User: The target is the sporulation-specific cell division protein SsgB from Pseudonocardia.

Target sequence: MNEIQTVLHPYPLTGGRVYPPMQVILTWRPTRPHEITLAAGRTSWVFARDLLAAGLDAPAGLGDVSILPDLAAEEERVELVLSAPSGRMALPLPVDALRTLLAATWDIVPAGAEARVWEAAWTDGMFPAGGAQ

Starting minibinder: GSTMERLHREAGLDPGDREARRAYRRKIRRFKRENGLSPDARLADYPDLGAQLYYELRDMLRALA

In silico complex, binder last:
């Protein structure tokens, strides 16, 4: 089994309010190594693994997904800002959990090696992931 | 660890430096005022401003070092 999942229960932020904790599942699949899928309730977002990695150290953003280090938190967190036509939501996530996820994915498909996985999937009859961002 | 502590360390400051920590917190408060935000505003609601503040804080701490 090569799929990697991390389950978190952040307190979502929207409109200046903090809401009760919501289950959020981040999934990485080696057959789509460029992508992280985030599922929250009935909605999911797909964004670049490289965007997540960059966002742990400094503000990063592309399209519907932005990542902002939490400047005031007592532990190292990022705000994962998710935008949709219906509104914007922020998920504060612990940096340690996200680094652990990334490290596990890099053990399977290193950063920069994603193109080789796409080429192998083509040979096996698999197709490139359509992609967010 | 925290982002405040990391930014102090990257600037070459003791993360426990009280003067630098006070300057850090004052900068956040002043930035919010200057941009018309309440003191309780969450920068996740204003991600472009949050990014701007991040780099201003980093630069301020580097100047203190």
């Amino acid at each position: 089994m090569n799929e990697i999942q991390t389950v978190l229960h952040p307190y979502p932020l929207t409109g200046g309010r903090v809401y009760p904790p919501m289950q959020v599942i981040l999934t990485w699949r080696p057959t789509r190594p460029h992508e992280i899928t985030l599922a929250a309730g009935r909605t999911s977002w797909v964004f670049a693994r490289d965007l997540l990695a960059a966002g742990l150290d400094a503000p990063a953003g592309l399209g519907d997904v932005s990542i902002l280090p939490d400047l005031a938190a007592e532990e190292e967190r990022v705000e994962l800002v998710l935008s949709a036509p219906s509104g914007r939501m922020a998920l504060p996530l612990p940096v340690d959990a996200l680094r652990t996820l990334l490290a596990a994915t890099w053990d399977i498909v290193p950063a920069g090696a994603e193109a080789r996985v796409w080429e192998a999937a083509w040979t096996d009859g698999m197709f490139p992931a359509g992609g967010a961002q | 660890g925290s982002t405040m502590e990391r930014l102090h360390r990257e600037a070459g400051l003791d993360p426990g430096d009280r003067e630098a920590r006070r300057a850090y917190r004052r900068k956040i408060r002043r930035f919010k005022r200057e941009n018309g935000l309440s003191p309780d505003a969450r920068l996740a609601d204003y991600p472009d401003l949050g990014a701007q503040l991040y780099y201003e804080l980093r630069d301020m701490l580097r100047a203190l070092a």

All structures and binding effects here are computed, not measured. What does the binder edit D45E do?

Expert: The modelled interaction gets stronger. In this binder loop, Glu45 keeps Asp45's hydrogen bond to the target's Gly16 backbone, and its own backbone still bonds to target Arg88. The longer side chain also reaches target Leu13, which probably explains the gain. This becomes the working design.

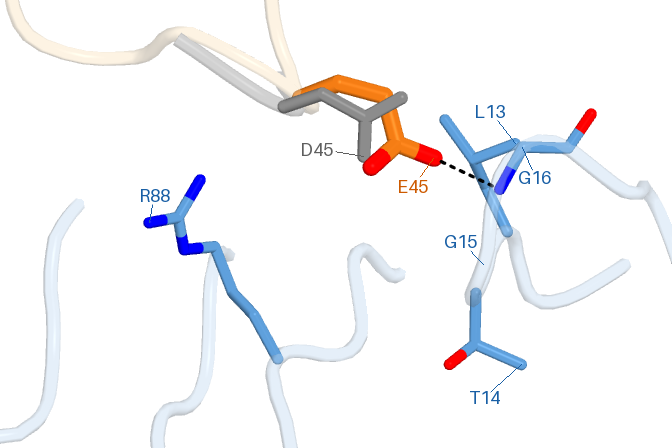
D45E near target Leu13, Gly16 and Arg88, with the old side chain gray, the new one orange and target residues blue. Here and below, any dashes link polar atoms that lie close in one sampled model; the text counts only contacts that most of the models share.

User: What about R42H, in the same loop?

Expert: Predicted binding is about the same, so the working design keeps Arg42. Histidine gives up arginine's salt bridge to target Glu79 but still lies against target Leu13, suggesting that the bridge is dispensable.

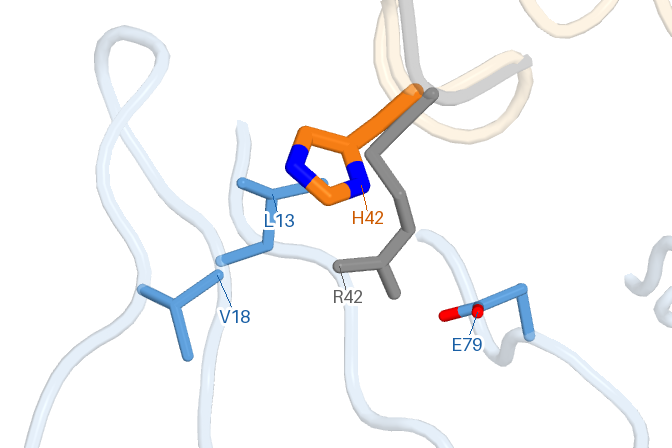
R42H beside target Leu13 and Glu79.

User: How does G1L/E45N fare?

Expert: It is predicted to bind much more weakly. At the binder's tip, Leu1 loses glycine's backbone hydrogen bond to target Glu76. The shorter, neutral Asn45 holds on to target Arg88 but lets go of Leu13 and Gly16. Either edit could be responsible, and neither is kept.

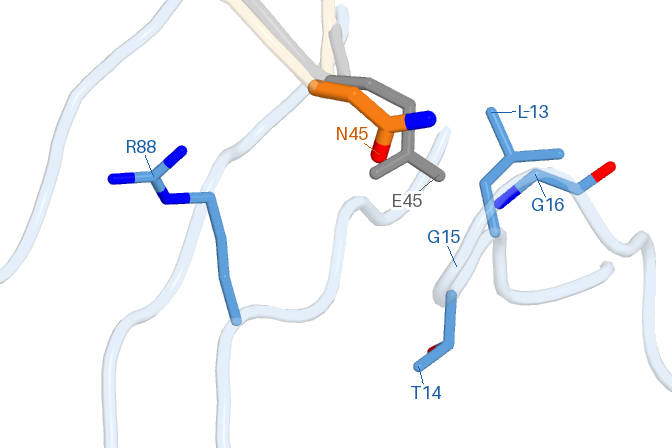
E45N near target Leu13, Gly16 and Arg88.

User: And T3R/R6Y, in the first helix?

Expert: The pair is expected to reduce affinity. Arg3 trades threonine's hydrogen bond to the target's Asp70 backbone for salt bridges with Asp57 and Glu76, though it sits near the target's positive Arg99. Tyr6 only grazes Glu76, whereas Arg6 engaged both acids. The new contacts apparently fail to compensate.

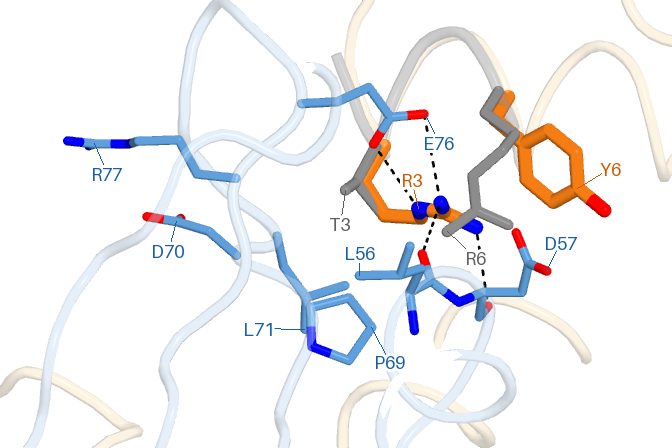
T3R/R6Y among target Asp57, Asp70 and Glu76.

User: What happens with T3S/G50F?

Expert: The modelled interaction gets far weaker. Ser3 preserves the bond to target Asp70. In the third helix, Phe50 presses against target Leu68 through Leu71, where glycine made little contact. The ring may crowd this spot, but the contacts alone don't explain the drop, and the edits aren't separated.

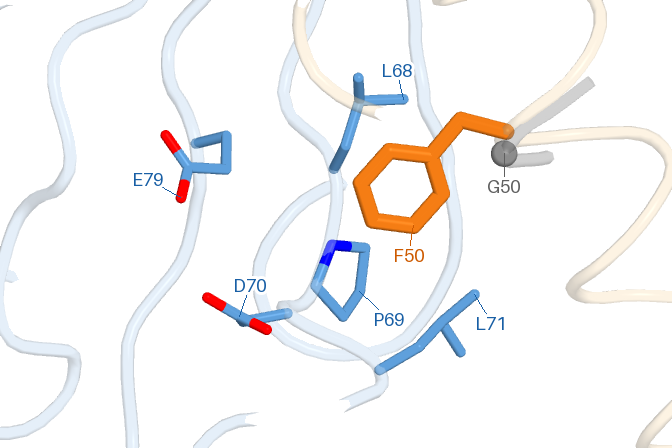
G50F against target Leu68, Pro69, Asp70 and Leu71.

User: What does R6P do?

Expert: It is computed to be strongly unfavorable. Binder Arg6 packed against target Asp57, hydrogen-bonded to its backbone and formed a salt bridge with Glu76. Proline merely brushes Glu76 and may also distort the helix. This acidic patch seems to need a long, positive side chain.

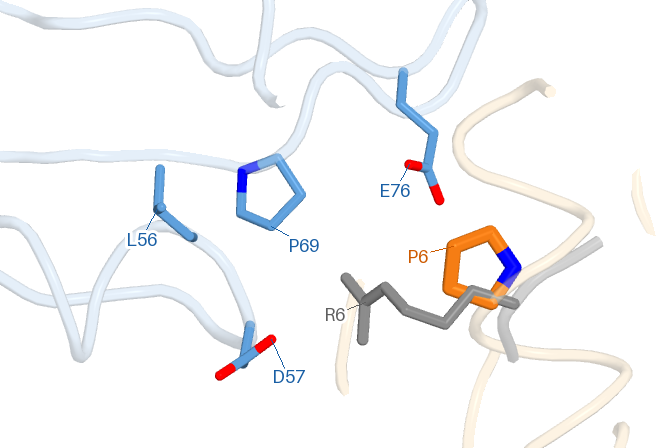
R6P near target Asp57 and Glu76.

User: How about E45Q/Y55Q?

Expert: By the model, this design is much less likely to bind. Gln45 retains target Leu13 and Arg88 but loses the Gly16 hydrogen bond. In the third helix, Gln55 loses tyrosine's contact with target Pro59, and binder Tyr54 slips off target Pro69. Both edits may contribute.

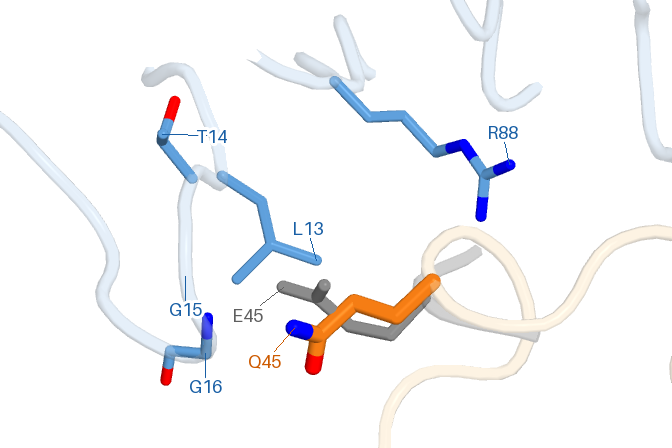
E45Q near target Leu13, Gly16 and Arg88.

User: And Y55E?

Expert: The design is predicted to bind more weakly. Binder Tyr55 rested on target Pro59, while glutamate finds no lasting partner. Aromatic rings pack well against proline, and neither glutamate nor glutamine appears able to substitute. The working design still carries only D45E.

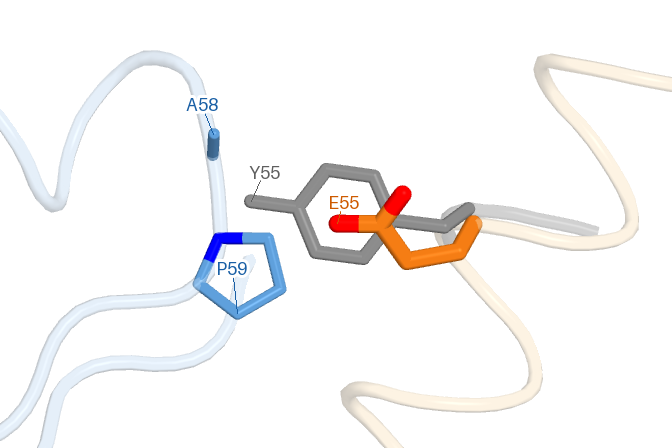
Y55E beside target Ala58 and Pro59.

User: What comes of T3V/P47I?

Expert: Together they are expected to enhance affinity. Val3 exchanges threonine's hydrogen bond for packing on target Pro69 and Asp70. Early in the third helix, Ile47 settles against the target's strand residues Ser66 and Val81, which proline hardly reached. Better nonpolar packing at either site could explain the gain, and both edits join the working design.

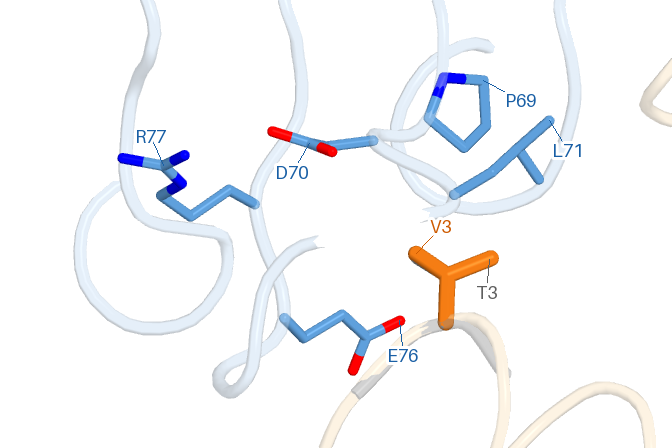
T3V beside target Pro69 and Asp70.

User: What if I47V follows?

Expert: The modelled interaction is essentially unchanged. The smaller valine loses target Ser66 but still meets Val81, suggesting that the hydrophobic Val81 contact matters more. The binder keeps Ile47.

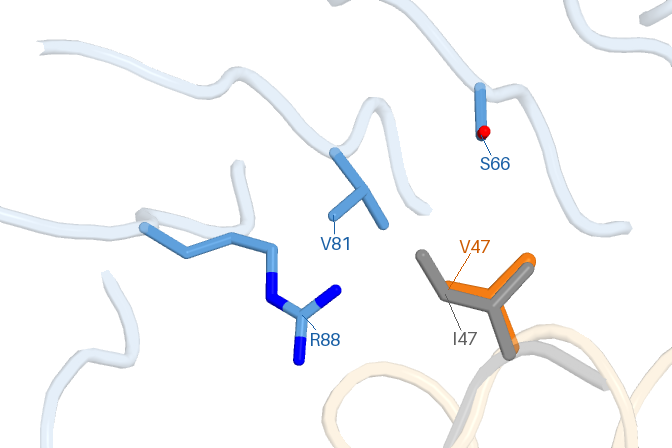
I47V near target Ser66 and Val81.

User: What does M4A do?

Expert: It is computed to be favorable. Methionine and alanine alike make only glancing contact with target Leu71 from the first helix, so the contacts don't explain the improvement. Ala4 enters the working design.

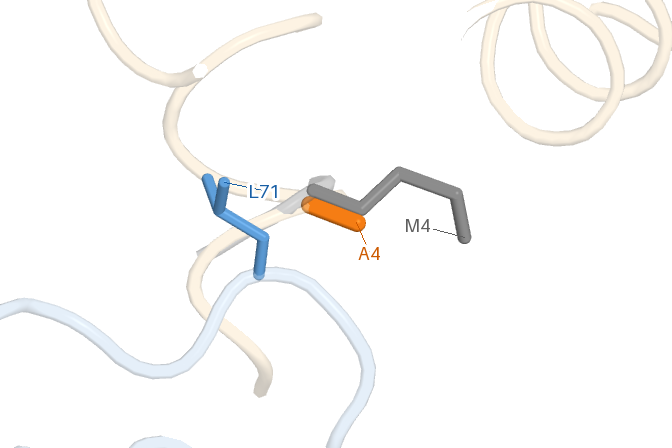
M4A near target Leu71.

User: How does V3L/L43R turn out?

Expert: It is predicted to bind far more weakly. Leu3 keeps target Pro69 but shifts from Asp70 to Leu71. Unlike the leucine it replaces, loop residue Arg43 packs on target Leu13 and Leu71 and forms a salt bridge with Glu79. Meanwhile binder Arg42 loses Leu13 and Glu79, and binder Tyr24 loses its hydrogen bond to Leu71. The new contacts may displace better ones, though neither edit is isolated.

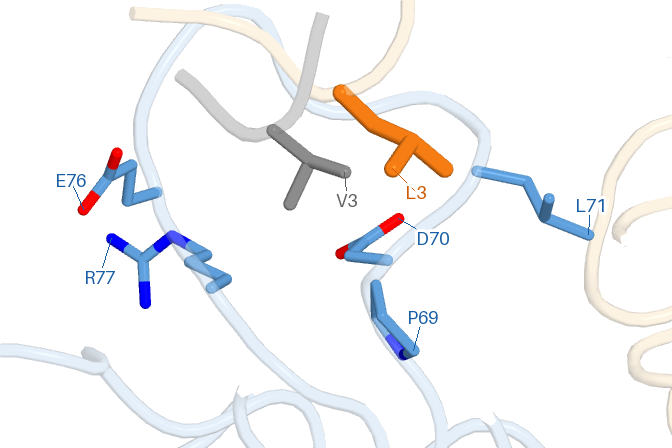
V3L near target Pro69, Asp70 and Leu71.

User: And I47R?

Expert: The modelled interaction gets weaker. Arginine abandons isoleucine's packing on target Ser66 and Val81 and brings a positive charge close to target Arg88. Binder Arg42 also loses its salt bridge. Lost packing and repulsion are the likely causes.

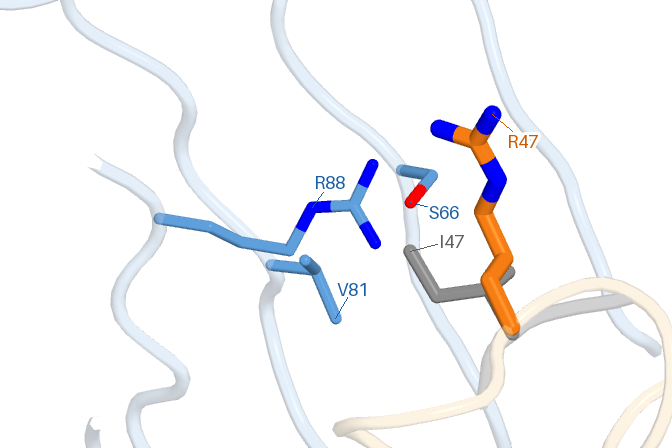
I47R near target Ser66, Val81 and Arg88.

User: What about G1K/R6D?

Expert: A large reduction in affinity is expected. Neither new residue keeps a stable hold on the target, so the binder's links to target Asp57 and Glu76 from these positions vanish, and its pose shifts. Aspartate is plausibly repelled by that acidic patch, although Lys1 may share the blame.

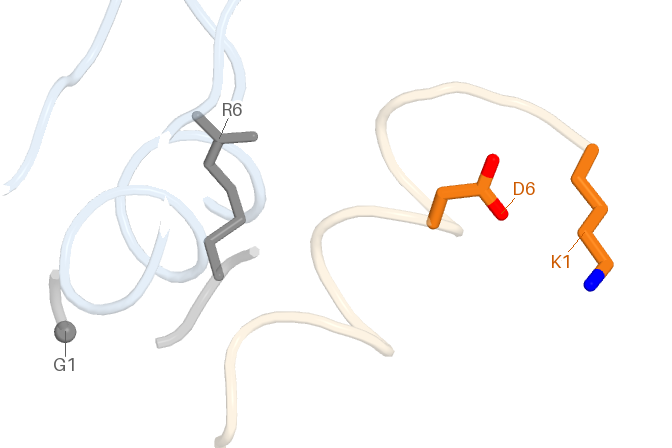
G1K/R6D, with the old binder laid onto the new pose.

User: What does R42G do?

Expert: The model makes this design less likely to bind. Glycine loses arginine's contacts with target Leu13 and Glu79, and binder Glu45 comes off Leu13 too. Since histidine was tolerated without the salt bridge, covering Leu13 looks like this position's main job.

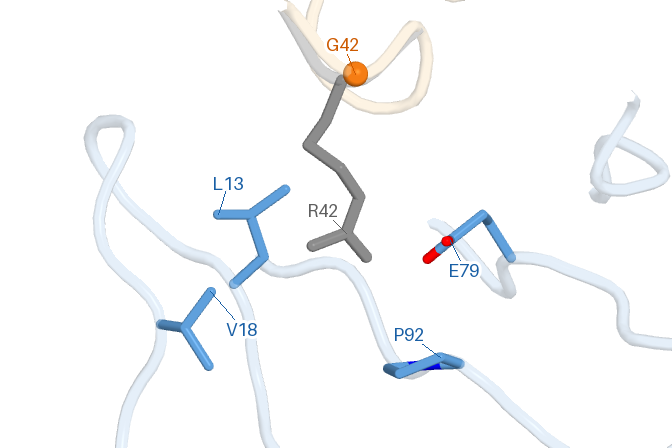
R42G near target Leu13 and Glu79.

User: And L53Q, in the third helix?

Expert: It is computed to be highly unfavorable. Binder Leu53 packed on target Leu71, but polar glutamine makes no persistent contact, and the binder adopts a different pose. That hydrophobic pairing probably helps anchor the interface.

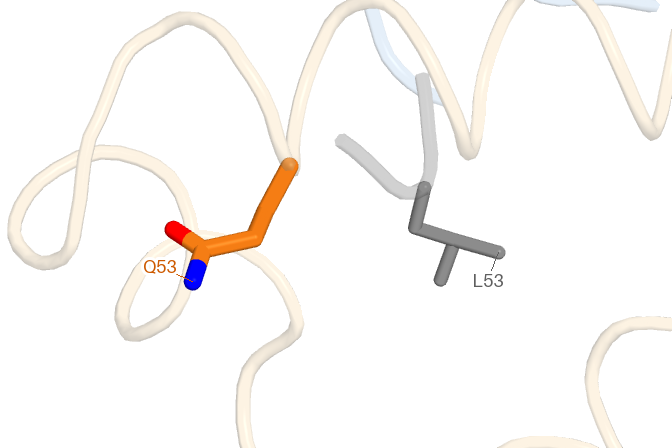
L53Q, with the old binder laid onto the new pose.

User: How does V3I compare?

Expert: Predicted affinity hardly moves. Isoleucine keeps valine's packing on target Pro69 and Asp70 and adds Glu76, while binder Arg6 swaps packing on target Asp57 for a salt bridge with it. Either beta-branched hydrophobe seems to fit, and Val3 stays.

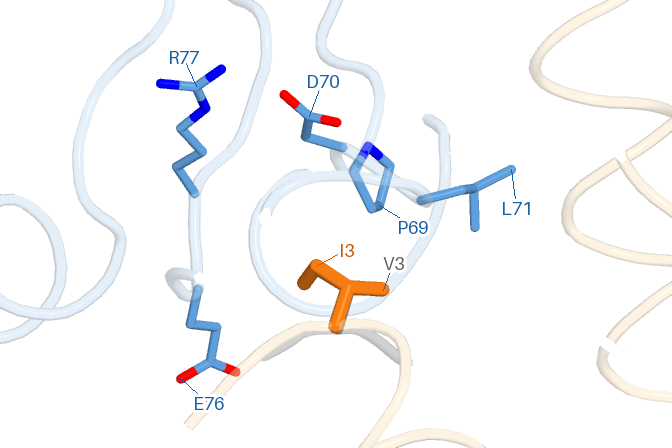
V3I beside target Pro69, Asp70 and Glu76.

User: What about A44V?

Expert: The design is predicted to bind more weakly. Valine keeps alanine's contact with target Glu79 and adds Ala90, but binder Arg42 loses its salt bridge and binder Glu45 its bond to target Gly16. The extra bulk may push this loop out of place.

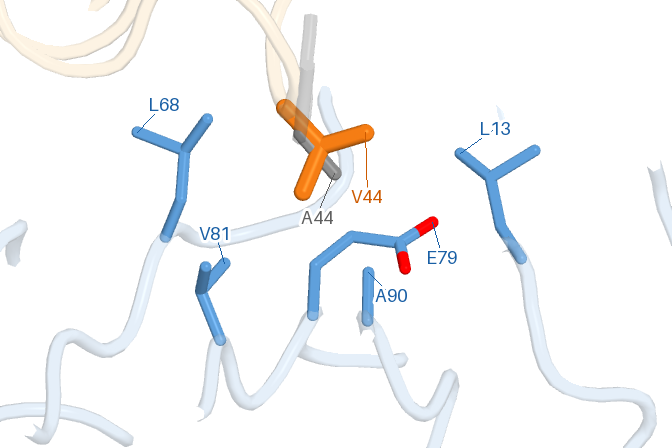
A44V near target Glu79 and Ala90.

User: And E45D/I47P?

Expert: The modelled interaction gets weaker with these starting residues restored. Asp45 keeps the backbone bond to target Arg88 but loses Leu13 and Gly16, while Pro47 gives up target Ser66 and Val81. This fits the earlier gains, without showing each edit's share.

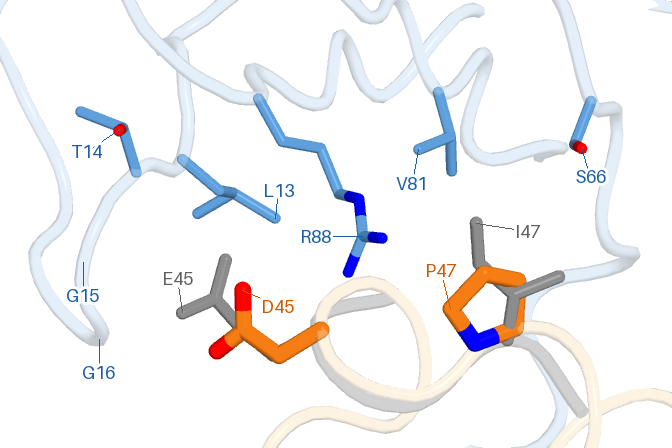
E45D/I47P near target Leu13, Gly16, Ser66 and Val81.

User: Which design is best overall, and what does this target want?

Expert: The best is the working design carrying T3V/M4A/D45E/P47I, predicted to bind much more tightly than the start.

Final sequence: GSVAERLHREAGLDPGDREARRAYRRKIRRFKRENGLSPDARLAEYIDLGAQLYYELRDMLRALA

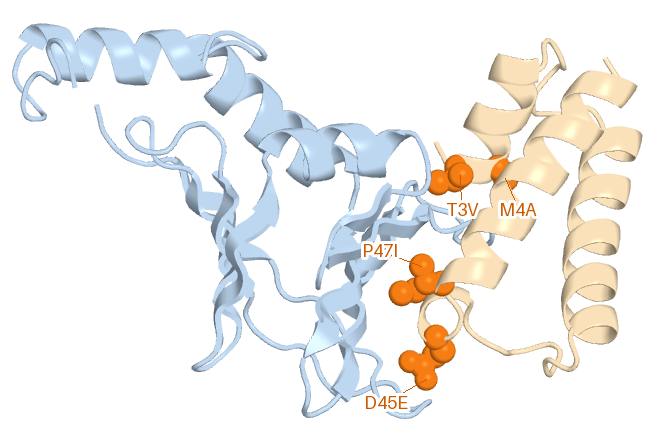
The final complex, with the target pale blue, the binder pale orange and side chains that differ from the start as orange spheres.

The predictions favor hydrophobic cover for target Leu71 and Pro59, especially from binder Leu53 and Tyr55. Binder Tyr24, Ala51, Tyr54 and Leu57 also contact this surface, though no edit probes them. In the first helix, they favor Arg6 facing the target's Asp57 and Glu76, valine or isoleucine at position 3, and alanine over methionine at 4.

In the binder's loop, the model prefers a side chain at 42 that reaches target Leu13, a small Ala44, and Glu45 spanning target Leu13, Gly16 and Arg88. Just beyond, it prefers isoleucine or valine at 47 against target Val81.

The predictions argue against polar residues at binder positions 53 and 55, positive charge at 47, glycine at 42, extra bulk at 44 and losing Arg6. Replacing Gly1, or introducing Arg43 or Phe50, also looks risky, though these appear only in paired edits.